Editing a nanobody against Escherichia coli N-acetylmuramic acid 6-phosphate etherase

The surface that this nanobody covered on N-acetylmuramic acid 6-phosphate etherase from Escherichia coli was made of helical segments and their adjoining loops. It mixed small and medium-sized nonpolar side chains with amides and charged groups. Structures and effects on binding alike came from computer predictions of the complex, and none was measured.

Target sequence: MWSPTNEKLHVRQVNIVKNATGCNAEQAEAALIACERNCKTAIVMVLKNLDAAEAKKRLDQHGGFIRQVLDKE

Starting nanobody sequence: QVKLEESGGGLVQAGGSLRLSCAASGSTALINSMGWFRQAPGKEREFVADINFVGERTYYADSVKGRFTIYRDNYKNTVYLQMNSLKPEDTAVYYCNAKVVGSSKDYWGQGTQVTVSS

The two are predicted to dock like this:
């Protein structure tokens, strides 16, 4: 359901992923859609070339800390 | 969908060079990385090189590091593999691979044969 609040949230999420990864807006949106708009998962998907399930699994294995996923996996 | 078309394979003497090309078409804006795998007769497909489109970071298998260079054309959705100092053990079918953001499935080309004679 659309609302001004949801639109602002979606724009912020795209910007978070773009700023953390350097990807374009289309890539950020595709990652967010695939992972139910979880920004940490989307960032890992882009940086490690993983699908949403694998990105989430790796984050869960490292306590939700993106840096640990990037450094150890 | 993404379609991948390889070219540039062929027969070359040991110590020689070849450049492979992979052109992507279709929904290319979502491509996150492109790369190369190879398969020699009787062996499993193995990783050769990859370039991540975010930051253009490159990765190489140990067996080709220092001899092969992967790079991207800024004006086309095309990735190249420059293969130098080729050895007979580099003989294989080389497959282009692409990963698209949000997809769990890789895209593959049909492959191009590289044959290195001694």
């Amino acid at each position: 359901m659309w609302s001004p609040t949801n639109e602002k949230l979606h724009v912020r999420q795209v910007n978070i992923v773009k700023n953390a990864t350097g990807c374009n807006a289309e890539q950020a949106e595709a990652a967010l859609i695939a992972c139910e708009r979880n920004c940490k998962t989307a960032i890992v998907m882009v940086l490690k070339n993983l699908d949403a399930a694998e990105a989430k699994k790796r984050l869960d294995q490292h306590g939700g800390f993106i840096r640990q996923v990037l450094d150890k996996e | 969908q993404v379609k991948l078309e390889e070219s540039g394979g062929g027969l070359v003497q040991a110590g020689g060079s070849l450049r492979l090309s992979c052109a992507a078409s279709g929904s290319t804006a979502l491509i996150n990385s492109m790369g190369w795998f190879r398969q020699a007769p009787g062996k499993e497909r193995e990783f050769v090189a990859d370039i991540n489109f975010v930051g253009e970071r490159t990765y190489y298998a140990d067996s080709v590091k220092g001899r092969f260079t992967i790079y991207r054309d800024n004006y086309k959705n095309t990735v190249y593999l420059q293969m130098n100092s080729l050895k007979p053990e580099d003989t294989a079918v080389y497959y282009c691979n692409a990963k698209v953001v949000g997809s769990s499935k890789d895209y593959w080309g049909q492959g191009t044969q590289v044959t290195v004679s001694s």

Residues were numbered sequentially along each chain, without an antibody scheme. In the starting binder's CDR1, L30 rested on target E26 and A30, and I31 made a backbone hydrogen bond to target Q27. Binder N32 hydrogen-bonded to the backbone of target V46, and both N32 and S33 bonded to target N49. In CDR2, V54 lay against target T21, C23 and V46. In CDR3, K99 met target N49, V101 covered target Q27, A30 and A31, and S104 touched target D51. Each variant was made from, and compared with, the best design up to that point, called the working design.

1. L30M was predicted to be neutral for binding. Methionine lay against target E26 and A30 just as leucine had, which suggested that a flexible nonpolar side chain of similar size could do the same job in CDR1. The working design kept leucine.

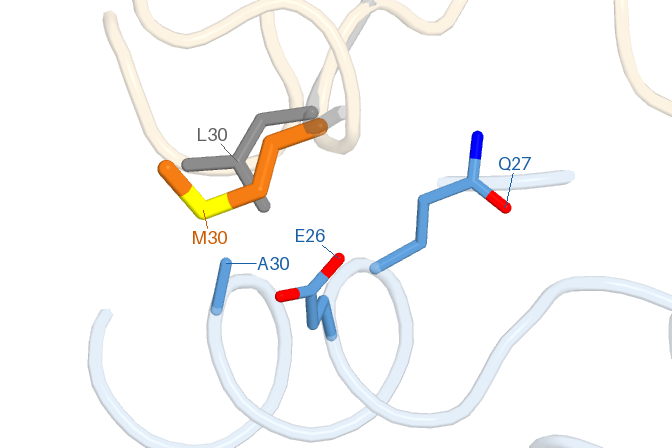
L30M beside target E26, Q27 and A30, with the old side chain in gray, the new one in orange and target residues in blue. Throughout, dashed lines are the polar contacts of just the one model drawn; a bond that most other predictions lack is treated as absent in the text.

2. In terms of predicted binding, L30V was a step backward from the working design. Leucine had reached target E26 and A30, whereas the valine variant could not be placed reliably on the target. Valine is shorter than leucine or methionine and branches next to the backbone, so it may have fallen short of the helix.

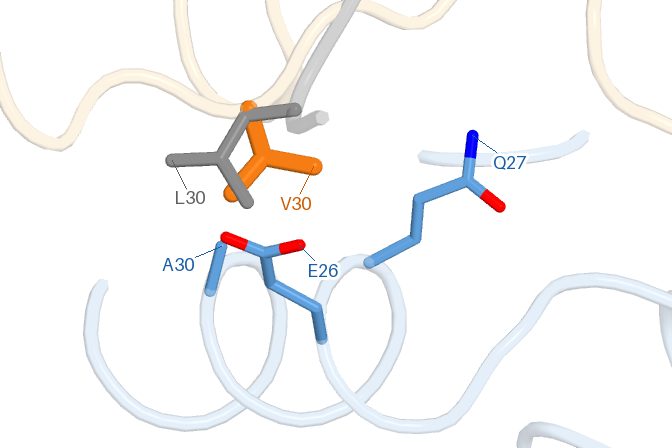
L30V with target E26, Q27 and A30.

3. The binder with N32Y was a weaker predicted hit than the working design. In CDR1, asparagine had hydrogen-bonded to target N49 and the backbone of V46. The variant gave no dependable binding geometry, but a bulky aromatic ring was unlikely to reproduce the bonds of a compact amide.

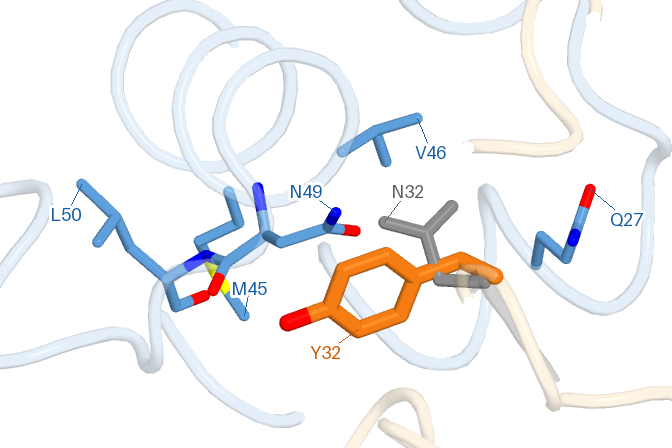
N32Y laid onto the earlier design's pose, near target Q27, M45, V46, N49 and L50.

4. Following D50E, the binder was expected to hold the target about as tightly as the working design. Aspartate in CDR2 had only grazed target N49. The longer glutamate reached it with a hydrogen bond, and binder N32 also settled against N49. These added contacts brought no clear benefit, perhaps because ordering and desolvating the carboxylate offset them, and D50 was retained.

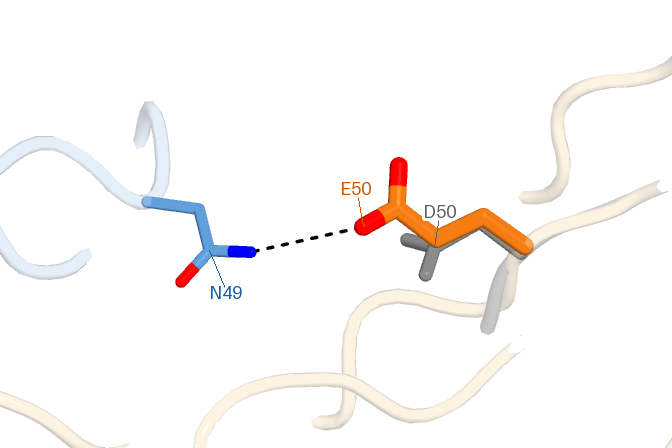
D50E with target N49.

5. N52K and V101F, made together, appeared detrimental to modelled binding. Binder N52 in CDR2 had brushed target V46, L47 and N49, while V101 in CDR3 had sat on target Q27, A30 and A31. No reliable complex emerged. Phenylalanine may have crowded the helix, or lysine may have fitted poorly, but the two effects could not be separated.

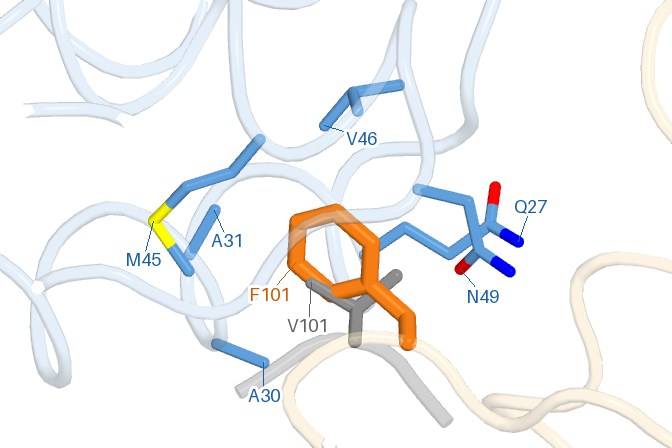
V101F among target Q27, A30, A31, M45, V46 and N49.

6. As a result of G102H, predicted affinity decreased. This CDR3 glycine had made only glancing contact with target A30, A34 and M45, and with histidine the binder's placement became uncertain. There may have been little room for a ring, or the loop may have needed the backbone freedom of glycine.

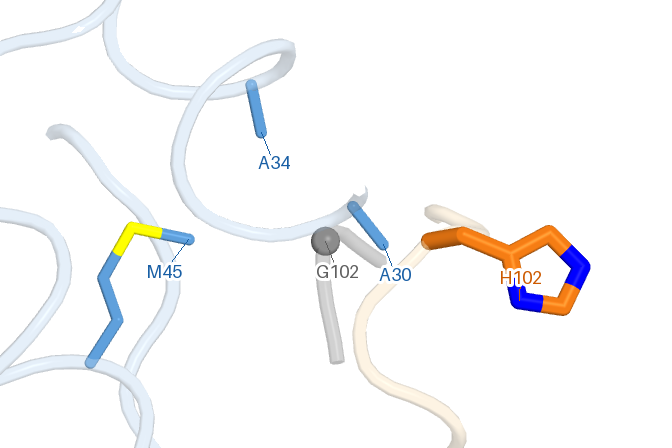
G102H with target A30, A34 and M45.

7. G102L was predicted to be detrimental to binding. Leucine was a closer chemical match to nonpolar target A30, A34 and M45, yet it too left the complex poorly defined. Two such different replacements pointed to space or loop conformation, more than polarity, as the likely constraint, and glycine stayed.

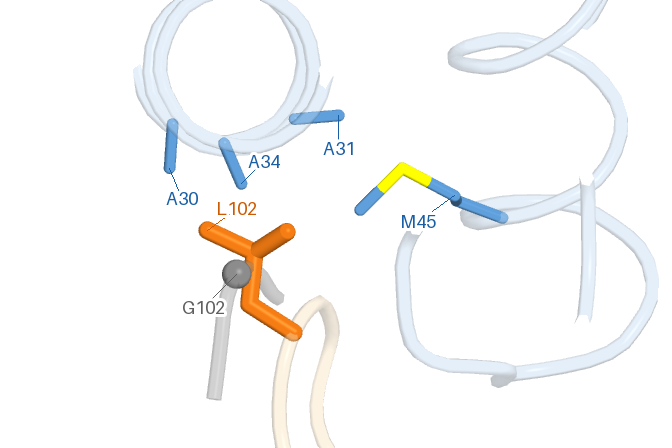
G102L with target A30, A31, A34 and M45.

8. For predicted binding, D50N was neither a gain nor a loss. Asparagine skimmed target N49 as aspartate had. Because the edit removed a charge while preserving size, the negative charge at this CDR2 position seemed to contribute little.

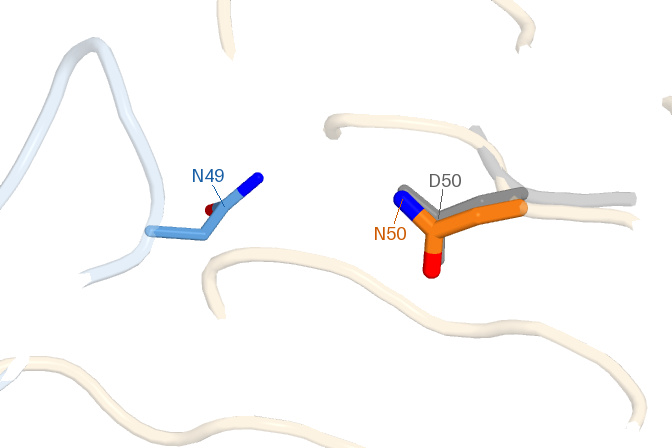
D50N with target N49.

9. The binder carrying N32D was modelled as a weaker hit than the working design, and it had no trustworthy pose. Asparagine can donate a hydrogen bond to a backbone carbonyl, as it probably did to target V46, whereas charged aspartate can only accept. Taken with N32Y, this suggested that the site beside target V46 and N49 called for the amide itself, and that matching its shape was insufficient.

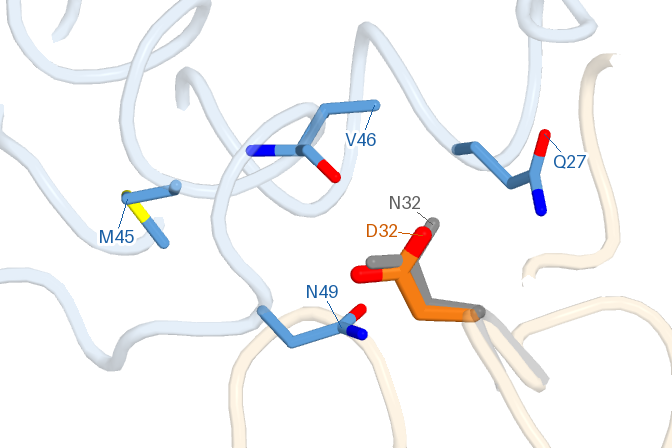
N32D laid onto the earlier design's pose, near target Q27, M45, V46 and N49.

10. Following V101L, the binder was predicted to bind more tightly, and this variant became the working design. Valine had covered target Q27, A30 and A31; leucine kept Q27 and exchanged the alanines for V46. Binder L30, N32 and S33 gained packing against target Q27, V46 and N49, respectively, although the hydrogen bonds from binder I31 to Q27 and S33 to N49 were lost. The longer side chain apparently bridged the two helical segments and let CDR1 settle differently.

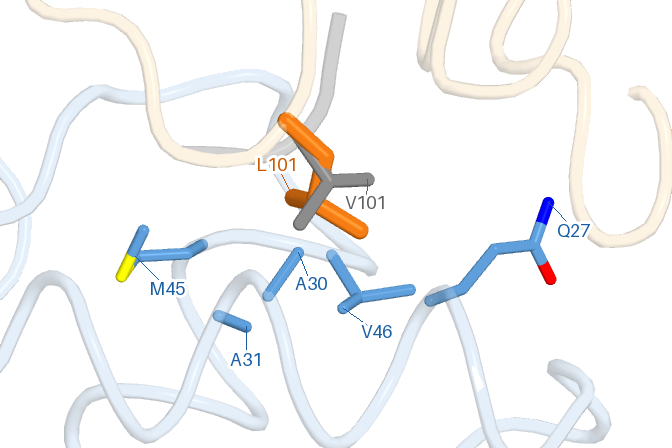
V101L among target Q27, A30, A31, M45 and V46.

11. L101P appeared severely detrimental to computed binding. Leucine had spanned target Q27 and V46, and no convincing complex was found with proline. Its ring folds back onto the backbone and restricts it, so the edit probably removed that reach and may also have distorted CDR3.

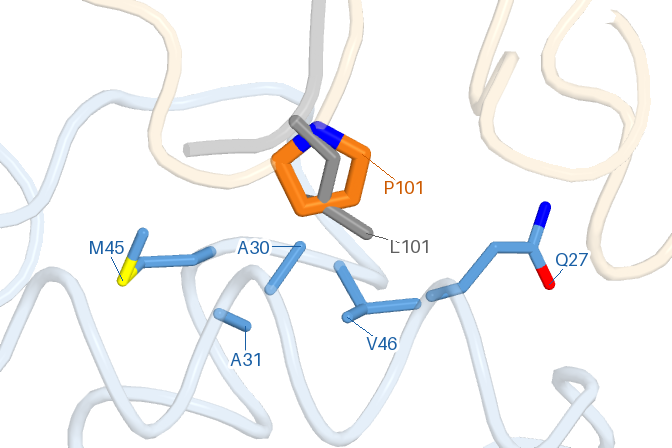
L101P among target Q27, A30, A31, M45 and V46.

12. As a result of K99I, predicted affinity fell sharply. Lysine in CDR3 had lain against target N49, but the variant could not be positioned with confidence. A shorter, branched and uncharged side chain was presumably a poor substitute beside this polar residue, though the roles of length and charge remained unresolved.

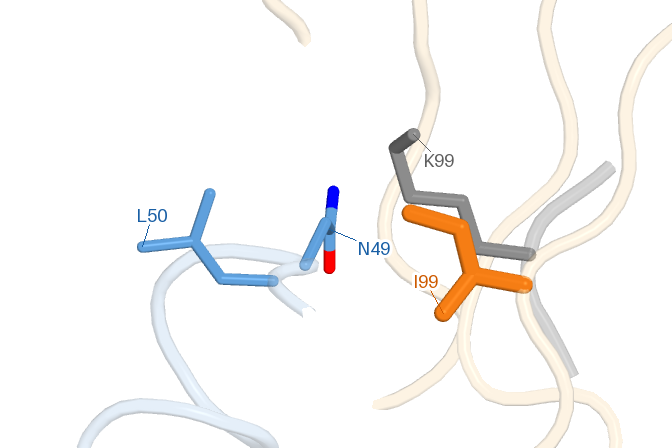
K99I with target N49 and L50.

13. G55R was predicted to be beneficial for binding, and it joined V101L in the working design. Glycine in CDR2 had made no consistent contact, whereas arginine lay against target L47. Hydrogen bonds from binder D50 to target N49 and from binder N52 to the backbone of target L47 were lost. The new packing, plausibly supplied by arginine's long hydrocarbon stem, seemed to outweigh them.

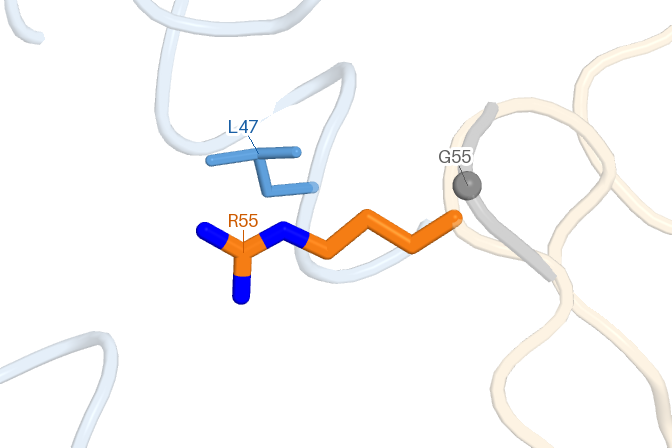
G55R with target L47.

14. In terms of predicted binding, L101A was a large step backward, and the bound arrangement became uncertain. A methyl group could hardly span target Q27 and V46 as leucine had. Since alanine lacks proline's backbone restriction, the result suggested that losing the side chain's bulk was enough to do serious harm.

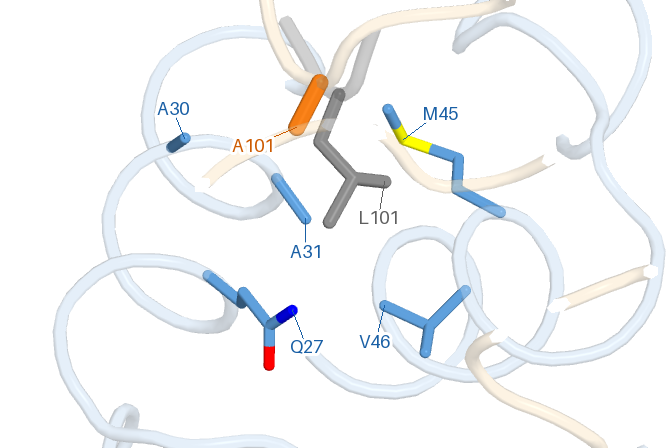
L101A laid onto the earlier design's pose, near target Q27, A30, A31, M45 and V46.

15. The binder with L101I was a weaker predicted hit than the working design. Isoleucine gave up target V46 and sat on Q27, A30 and A31, as valine had. Binder N32 lost its packing on V46, and binder N52 its bond to that residue's backbone. Binder S33 traded packing for a hydrogen bond to target N49, and S104 gained contact with target D51. Leucine and isoleucine are isomers, so the position of the branch probably decided which could reach V46.

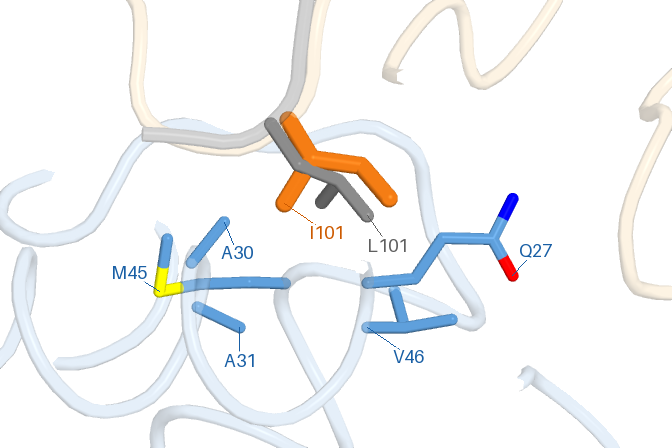
L101I among target Q27, A30, A31, M45 and V46.

16. Following D50E, now made alongside L101 and R55, the binder was expected to bind less tightly. Glutamate again turned a faint contact with target N49 into a hydrogen bond. Binder S33 also bonded to N49, and R55 to the backbone of target L47. However, binder N32 lost packing on target V46, as did S33 and N52 on N49. An edit that had been neutral earlier thus became unfavorable, possibly because the added bonds came at the cost of a close fit.

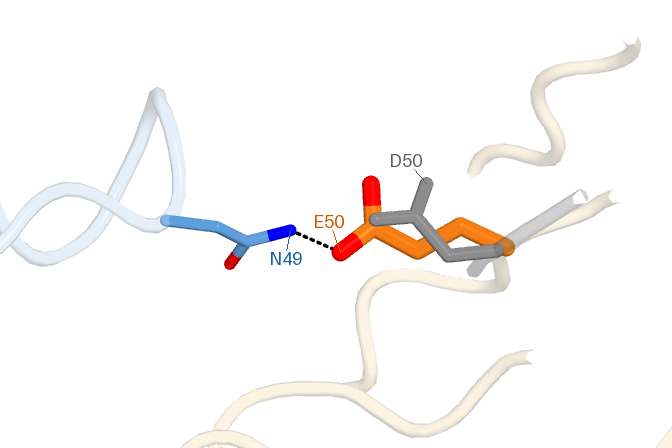
D50E beside target N49.

17. N52R and S103R, made together, appeared strongly beneficial to modelled binding, and both were carried forward. In CDR2, R52 kept asparagine's packing on target N49 but lost its hydrogen bonds to N49 and the V46 backbone. In CDR3, R103 only grazed target D51, like serine before it. Binder S33 exchanged packing for a hydrogen bond to N49, S104 gained contact with D51, and N32 lost packing on V46. These contacts did not explain so large a gain. Attraction to acidic target residues such as D51 was possible, but neither edit could be credited alone.

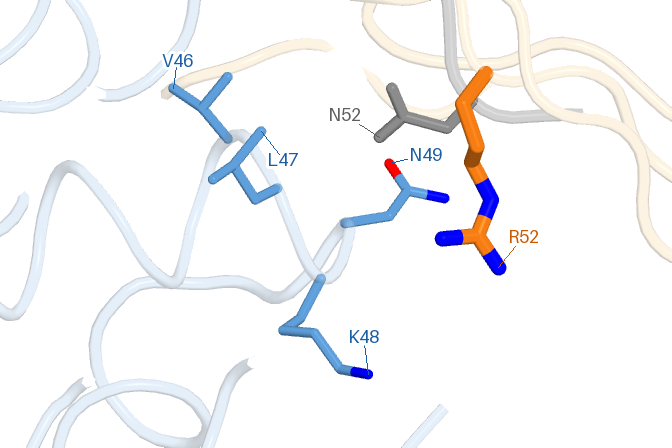
N52R with target V46, L47, K48 and N49.

The best design overall carried N52R, G55R, V101L and S103R. It was predicted to bind far better than the starting nanobody, and its interface was modelled with confidence.

Final nanobody sequence: QVKLEESGGGLVQAGGSLRLSCAASGSTALINSMGWFRQAPGKEREFVADIRFVRERTYYADSVKGRFTIYRDNYKNTVYLQMNSLKPEDTAVYYCNAKVLGRSKDYWGQGTQVTVSS

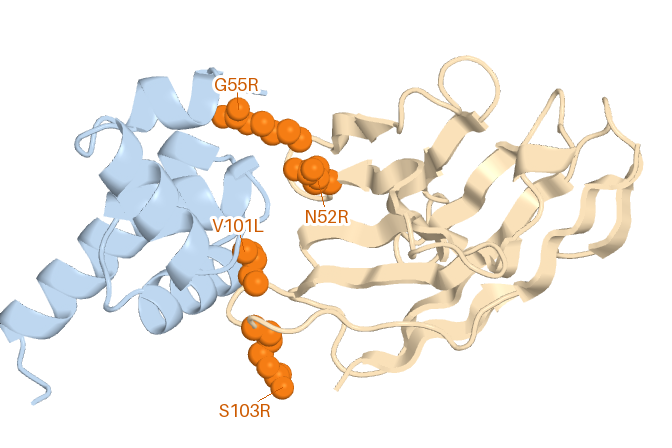
The whole final complex, with the target in pale blue, the binder in pale orange and the side chains that differ from the start as orange spheres.

The predictions favored a binder that joined nonpolar packing across the target's helices to polar contacts around target N49. Leucine was the preferred residue at binder position 101, where it finally touched target Q27, M45 and V46. Position 30 suited leucine or methionine against target E26 and A30. Position 32 favored asparagine, bonded to target N49 and the V46 backbone, while binder S33, R52 and K99 also gathered around N49. Arginine at position 55 lay on target L47 and, in the final model, bonded to the backbone of target A20 and T21. Arginines at 52 and 103 were favored as a pair. Binder V54 on target C23 and V46, Y59 bonded to target E73, and S104 on target D51 completed the interface, although none was varied.

The predictions disfavored short or beta-branched side chains at binder positions 30 and 101, proline at 101, isoleucine at 99, tyrosine or aspartate at 32, and bulk in place of G102. An extra hydrogen bond from position 50 offered no advantage. On this surface, they rewarded side chains of suitable reach and shape more consistently than added hydrogen bonds.